# Fitting a nanobody to the sheet of a PAS domain

How does a binder grip a β-sheet whose surface is part grease and part polar? On this PAS domain-containing protein from Euzebyales, valine, isoleucine and leucine lie among threonines and histidines. A partner has to cover the hydrocarbon while leaving the polar groups something to bond with.

Target sequence: MRSPRRGVGPRPLSLHERKMMSGASRPDGGGTAVVIVDRRWKVTHVSPRFTELLGWPPELVSGRSLADLAHPDDQGGFQAALHELDLLGFASLDCRVCHHTGGWWRLAGTMTGHQQLMTLLCEVQPQD

Starting nanobody: QVQLQESGGGLVQAGGSLRLSCAASGSLSGVVLMGWYRQAPGKEREFVAGILSDGSTFYADSVKGRFTISRDNAKNTVYLQMNSLKPEDTAVYYCAVLRDISRDSSNPFRKLKFYWGQGTQVTVSS

The predicted pose of the binder on its target:
Amino acid sequence: MRSPRRGVGPRPLSLHERKMMSGASRPDGGGTAVVIVDRRWKVTHVSPRFTELLGWPPELVSGRSLADLAHPDDQGGFQAALHELDLLGFASLDCRVCHHTGGWWRLAGTMTGHQQLMTLLCEVQPQD
Amino acid sequence: QVQLQESGGGLVQAGGSLRLSCAASGSLSGVVLMGWYRQAPGKEREFVAGILSDGSTFYADSVKGRFTISRDNAKNTVYLQMNSLKPEDTAVYYCAVLRDISRDSSNPFRKLKFYWGQGTQVTVSS
């Protein structure tokens, strides 16, 4: 039987669940991640650190727009970043993205690109 | 300033294999990504394969399962093993390095920079 346990939104992990996760992943603060996207923000690749911090398995974000994970109020920054990239050859992005299990995390970084592919080097950390 | 020296290109029959090498030297702190792009006559340069500083790899859909990128950190060299080559793989292959250069200067506004090799020709004949 396979069920995404309980369909309930983000809840505190039990002690048992934390122990099951502690040996391989420790998403306790923040870290540096890399995201590879096209000019429609479609995700080509995320570094392992992205998955560790935001909980998204790569197969669930690959082909999705990074902007679709972002807070609705932060959408303007995505268009501004493309304009800045075209003007300057690099751009900044600072937005809230949803964790796979819920909640908002800050993603703040710089990006550059060549042709249709952009590389975003970012700090990812919990949001209050 | 990063210098990239590519080698390993050549002529090969369809179905054959080649291994490209790219030796990087110079200012190599802050490398985010090393990889390969290619450009066929009359086409735009396109991404082929990349390897991040943490060792994870990613590929263009057209080469997945046939090409393998790898890195030798002691030699600062990245390799592209190209198997099952097709005439459509004919192109000039360019090595690329992306660096975070924020700590190299007092100018915090220049954070990421690409460096390119001069390219090596791969020709796949039927």

Every structure and every effect on binding here is a computed estimate, plausible perhaps, but unmeasured. Each design is compared with the baseline, the best design up to that point, beginning with the starting nanobody.

## CDR2 and CDR3 on the strands

How would binding shift if the binder took on F58H and L98S? It would probably weaken greatly. In the baseline, F58 of CDR2 rests against target I36 and H45, while L98 of CDR3 covers target T112 and T119. With both replaced, the binder has no reliable placement. Losing hydrophobic surface is a plausible cause, though we cannot divide the blame.

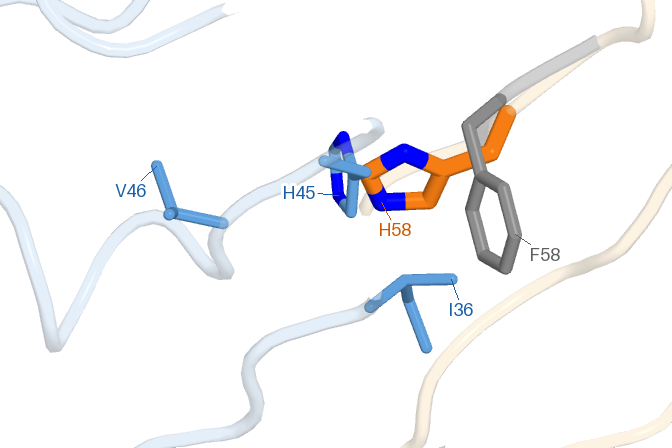
Binder F58H is overlaid on the earlier pose near target I36, H45 and V46, with the old side chain gray, the new one orange and target residues blue. The close-ups each come from a single predicted structure, whose polar contacts are dashed; the text goes by what most predictions agree on, which may be fewer bonds.

True or false: does L112I make the nanobody a weaker binder? True, it is predicted to be far weaker. This CDR3 leucine lies across target T110, M111, T112 and L121, and with isoleucine no convincing complex forms. The two side chains are isomers, so the likely issue is shape: isoleucine branches closer to the backbone.

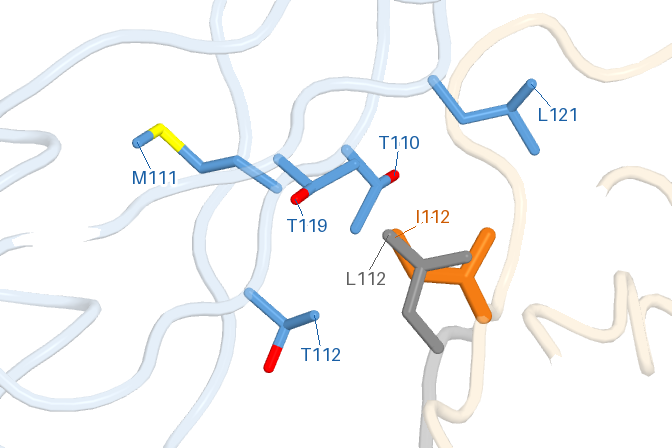
Binder L112I is shown with target T110, M111, T112, T119 and L121.

How would you characterise the effect of binder replacements D54S and L112F? Very unfavourable: predicted binding suffers badly. D54 in CDR2 normally meets target P48, and binder L112 sits on the strands, but this design cannot be placed with confidence. An aromatic ring may be too bulky for the leucine's place, although the serine could also contribute.

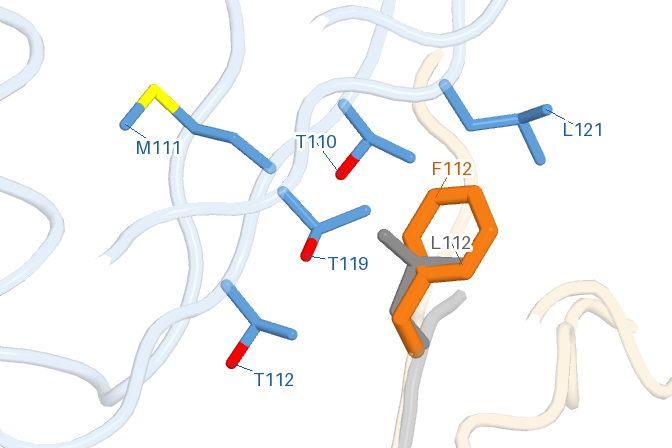
Binder L112F is laid onto the earlier pose beside target T110, M111, T112 and L121.

What happens to binding if CDR2 takes on T57L and F58H? It would likely fall a long way. Binder T57 only grazes target H45, whereas binder F58 presses on both that histidine and target I36. The new arrangement is too uncertain to read. Both designs containing F58H fare poorly, which suggests that a polar ring suits this patch less well, but neither tests it alone.

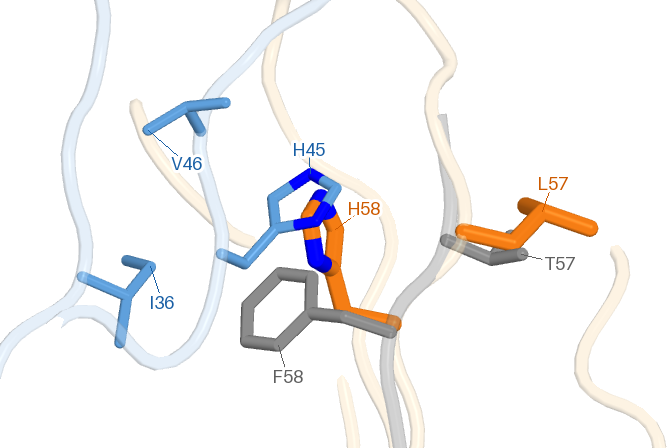
Binder T57L and F58H are superimposed on the earlier pose near target I36, H45 and V46.

## CDR1, CDR3 and the target's H114 loop

Is it true that S29F with F114E weakens the binder? No, it is predicted to bind far more strongly, and both replacements enter the baseline. Position 29 in CDR1 has no stable contact before or after. In CDR3, F114 lies against target T112 and G113, whereas E114 rests on target H114 and hydrogen-bonds to it. A carboxylate is a natural partner for histidine and may explain the gain, but an indirect contribution from binder F29 remains possible.

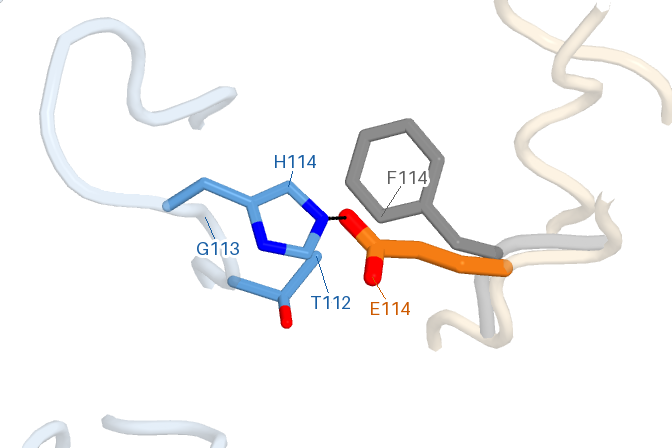
Binder F114E appears beside target T112, G113 and H114.

What is the effect of R99V and K111D, both in CDR3? Strongly unfavourable, by prediction. Binder R99 has no lasting contact and binder K111 merely brushes target T110, yet the design finds no dependable position. Such sparse contacts do not explain the loss; removing the positive charges may alter the loop's shape.

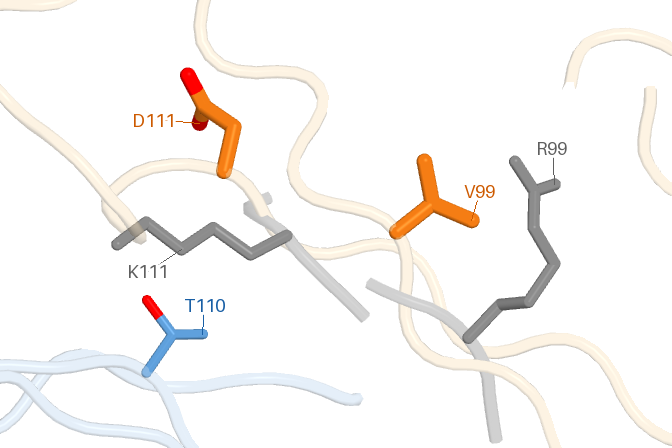
Binder R99V and K111D are shown with target T110.

Which way would binding move with L112Q in the binder? It would probably weaken sharply. Glutamine hydrogen-bonds to target T110 and still reaches target L121, but gives up the leucine's contacts with target M111 and T112. Farther away, binder V32 leaves target V34, and binder L52 and S56 both lose target H45. The new bond apparently cannot pay for a poorer fit across the sheet.

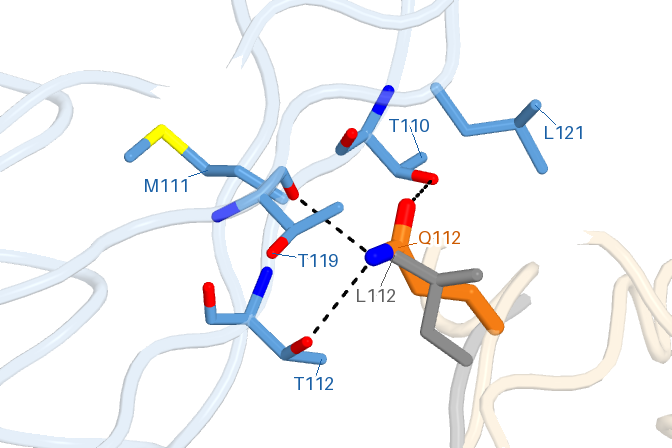
Binder L112Q is drawn among target T110, M111, T112, T119 and L121.

## Around target H45 and T110

True or false: do S56D and L98D together weaken the binder? True, and the expected loss is large. Binder S56 in CDR2 hydrogen-bonds to target H45, and binder L98 covers target T112 and T119. With aspartates there, no trustworthy pose emerges. Burying a charge in place of leucine is probably costly, though either replacement could be responsible.

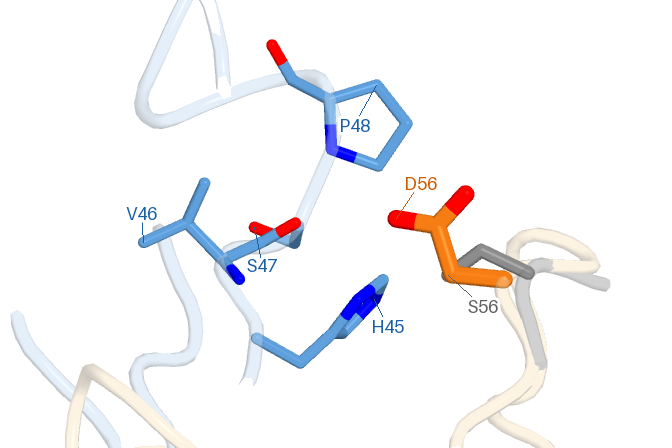
Binder S56D is overlaid on the earlier pose beside target H45, V46, S47 and P48.

How should we describe the effect of R110W in CDR3? Unfavourable: modelled binding suffers. The arginine leans on target F90, while the tryptophan lies against target T110, L121 and E123, with a backbone hydrogen bond to that threonine. Meanwhile binder V32 loses target V34, and binder L52 loses target H45. The big ring seems to gain its local contacts at the expense of the other loops.

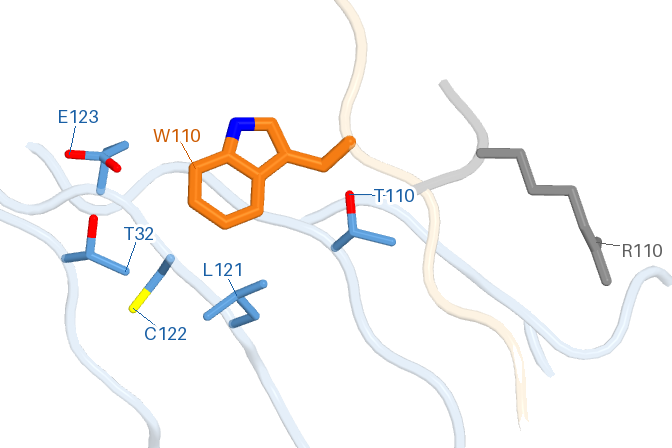
Binder R110W is shown near target T110, L121 and E123, with the old binder laid onto the new pose.

How would binding respond if the binder combined S56D with L112I? It would likely become much weaker. Binder D56 trades the serine's bond to target H45 for a glancing touch on target R49, and binder I112 keeps only target T110. The whole nanobody shifts: its framework Y37 picks up target L117 and a hydrogen bond to target T119, and its E44 meets target Q116. Binder V32 leaves target V34, and binder L52 leaves target H45 and S47. New contacts can thus accompany a poorer overall fit.

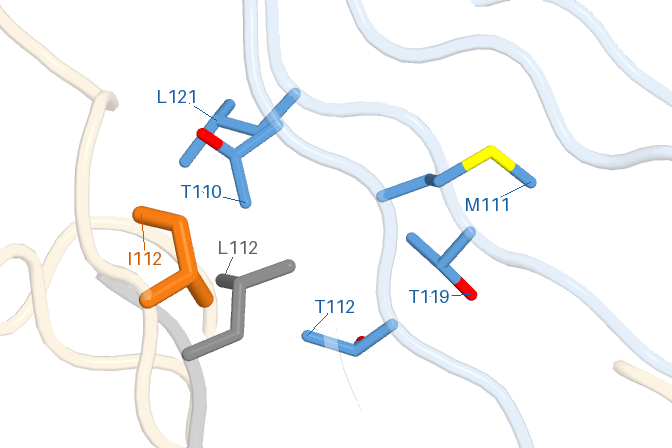
Binder L112I is pictured with target T110, M111, T112, T119 and L121.

## Target P48 and the neighbouring sheet

Is it true that D54K with L112Q makes a weaker binder? Yes, a far weaker one in the prediction. The baseline sets binder D54 against target P48 and binder L112 across the strands, while this design has no clear docking position. Since L112Q is damaging alone, we learn little about reversing the charge at binder position 54.

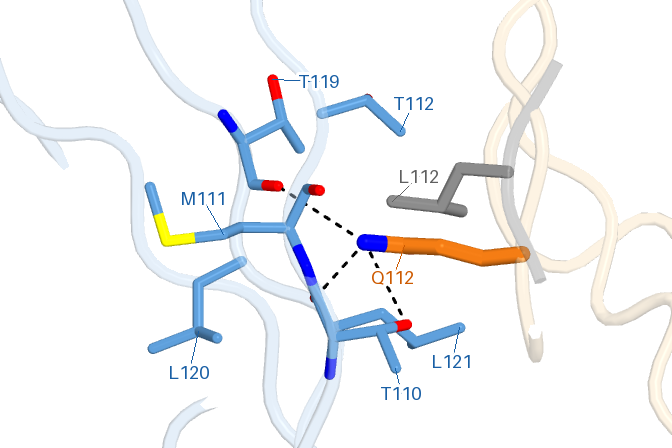
Binder L112Q appears with target T110, M111, T112, T119, L120 and L121.

How would you characterise D54E in the binder? Favourable: predicted binding improves, and E54 joins F29 and E114 in the baseline. Both aspartate and glutamate rest on target P48, so the contacts offer no clear explanation. The extra methylene may let the side chain lie along the proline while its charge stays in water.

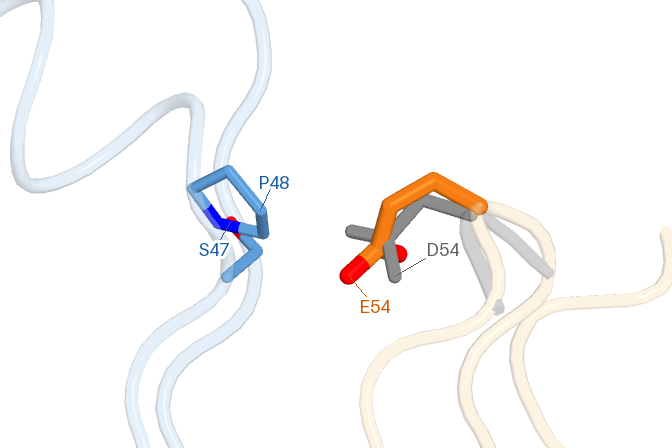
Binder D54E is shown next to target S47 and P48.

What would T57S and E114T in the binder do to binding? They would probably weaken it greatly. Binder T57 skims target H45, and serine has no persistent contact there. Binder E114, only lightly touching target H114 in this baseline's model, becomes a threonine that grazes target T112. These changes are small for so large a loss; they are consistent with a useful glutamate without proving it.

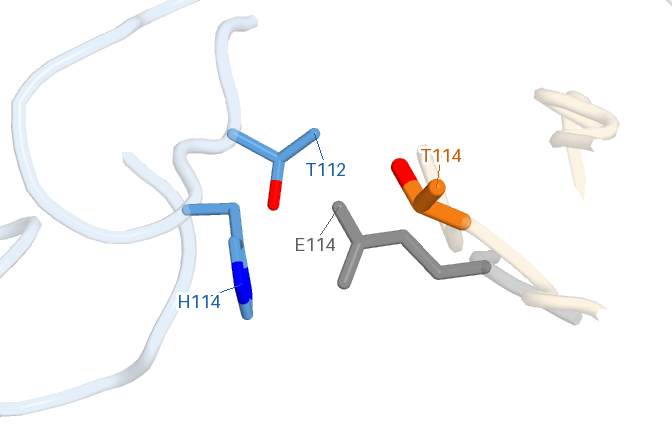
Binder E114T is drawn with target T112 and H114.

True or false: do L98R and L112V weaken the binder? True, computed binding drops steeply. Both binder leucines touch target T112, with L98 also reaching target T119 and L112 reaching target T110, M111 and L121. No credible pose survives their replacement. Arginine brings charge into a packed region, and valine is shorter than leucine and branched like isoleucine, so either could spoil the fit.

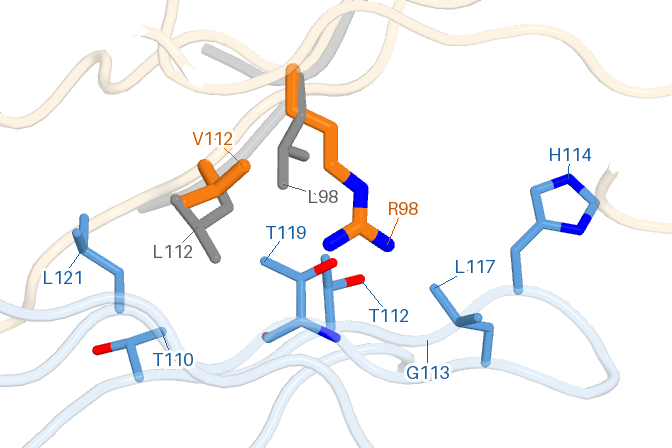
Binder L98R and L112V are laid onto the earlier pose near target T110, T112, T119 and L121.

What effect do V32T in CDR1 and L52D in CDR2 have? A very unfavourable one on expected binding. Binder V32 and L52 share target V34, and the leucine also meets target H45 and S47. The altered binder cannot be positioned reliably. Polar groups presumably make poor cover for the target's valine, though the replacements are not tested separately.

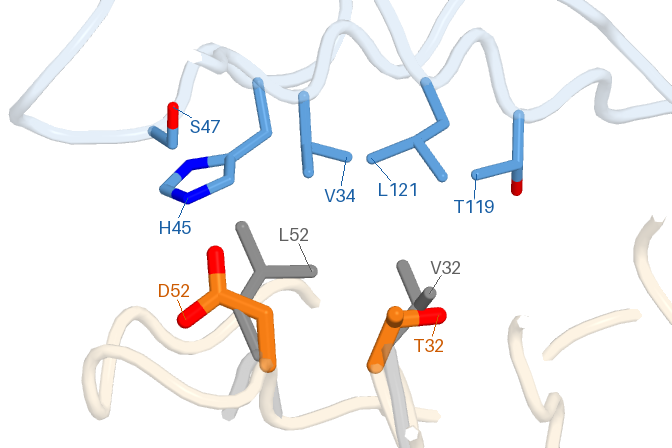
Binder V32T and L52D are superimposed on the earlier pose near target V34, H45 and S47.

## The CDR3 tip and CDR1

How would binding shift if CDR3 took on N107S and K113E? It would probably strengthen, and both replacements pass into the baseline. Neither position holds a steady contact before or after, but their neighbours change. Binder P108 gains target A108 and E123, and binder F109 gains target S92, while binder V32 loses target V34 and binder L112 loses target M111 and L121. The benefit may come from a resettled loop, and we cannot assign it to either replacement.

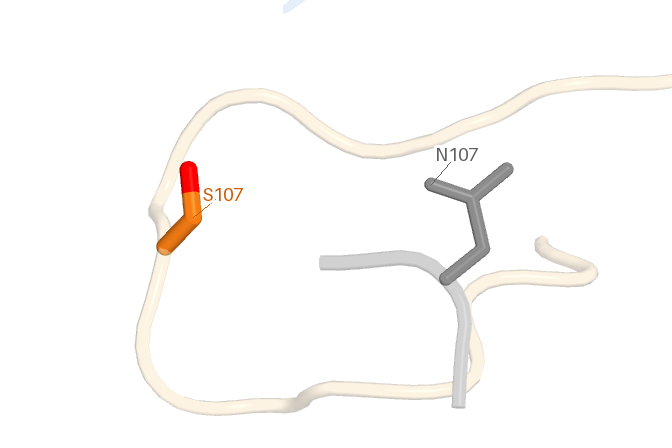
Binder N107S is shown with the old binder laid onto the new pose and no target residue near enough to draw.

Is it true that S56V with F109M weakens the binder? Yes, by a wide predicted margin. Binder S56 bonds to target H45, and binder F109 spreads over target S92, D94, A108 and G109. The new design yields no well-defined complex. Valine lacks the hydroxyl and methionine lacks the flat ring, and either absence might matter.

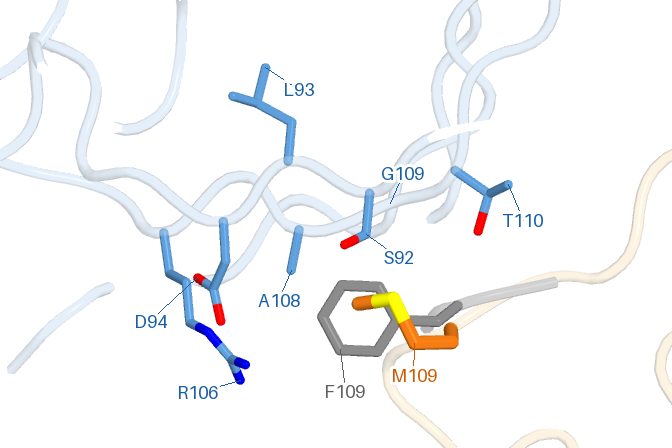
Binder F109M appears among target S92, D94, A108 and G109.

How would you describe the effect of V32L in CDR1? Strongly unfavourable: binding is expected to suffer badly. Valine only just reaches target V34 and L121, whereas leucine sits firmly on both. Binder L112 also regains target L121, but binder L52 loses target H45. The longer side chain may act as a wedge that disturbs CDR2.

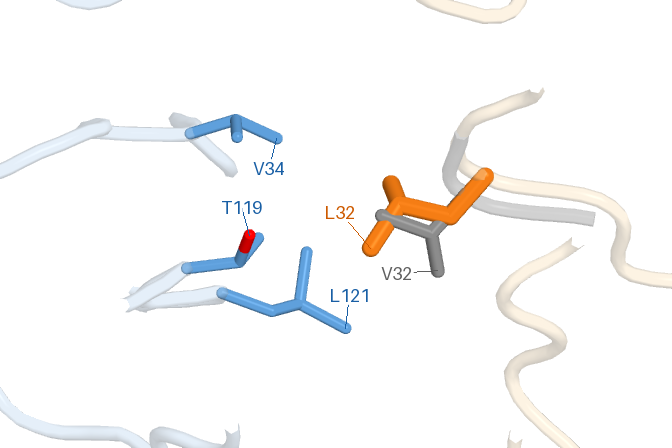
Binder V32L is shown beside target V34, T119 and L121.

## The interface as a whole

The best design overall carries S29F, D54E, N107S, K113E and F114E. It has a confidently modelled interface and is predicted to bind far better than the starting nanobody.

Its sequence: QVQLQESGGGLVQAGGSLRLSCAASGSLFGVVLMGWYRQAPGKEREFVAGILSEGSTFYADSVKGRFTISRDNAKNTVYLQMNSLKPEDTAVYYCAVLRDISRDSSSPFRKLEEYWGQGTQVTVSS

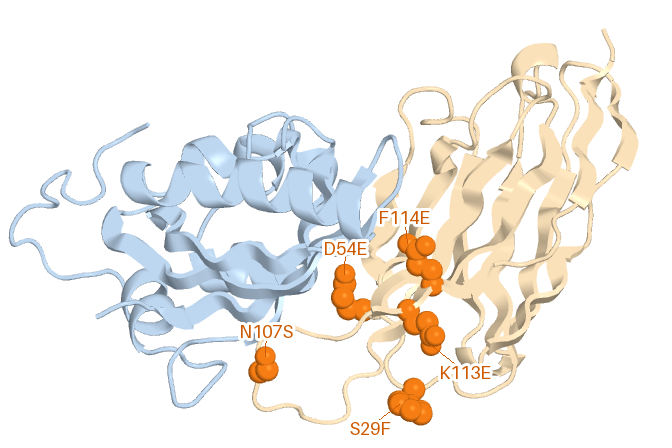
The whole final complex shows the target in pale blue and the binder in pale orange, with side chains that differ from the start as orange spheres.

So what does this target want? On the strands, the predictions favour hydrophobic side chains of a particular shape. The clearest case is binder L112 over target T110 and T112, where neither isoleucine nor glutamine substitutes. Paired replacements also suggest keeping binder L52 on target V34, binder F58 on target I36, binder L98 on target T112 and T119, and binder F109 near target A108 and G109.

Around that centre, the predictions favour polar partners: binder S56 bonding to target H45, binder E54 beside target P48, and binder E114 bonding to target H114, which framework Y37 and W116 also touch. Of these, only the choice of E54 is tested alone. Binder F29, S107 and E113 are worth retaining, though their individual roles are unknown.

The predictions argue against putting charged or polar groups in place of the binder's central leucines, and against enlarging its V32 to leucine or its R110 to tryptophan. An added contact seems to be worth little here if it comes with a looser hold on target H45.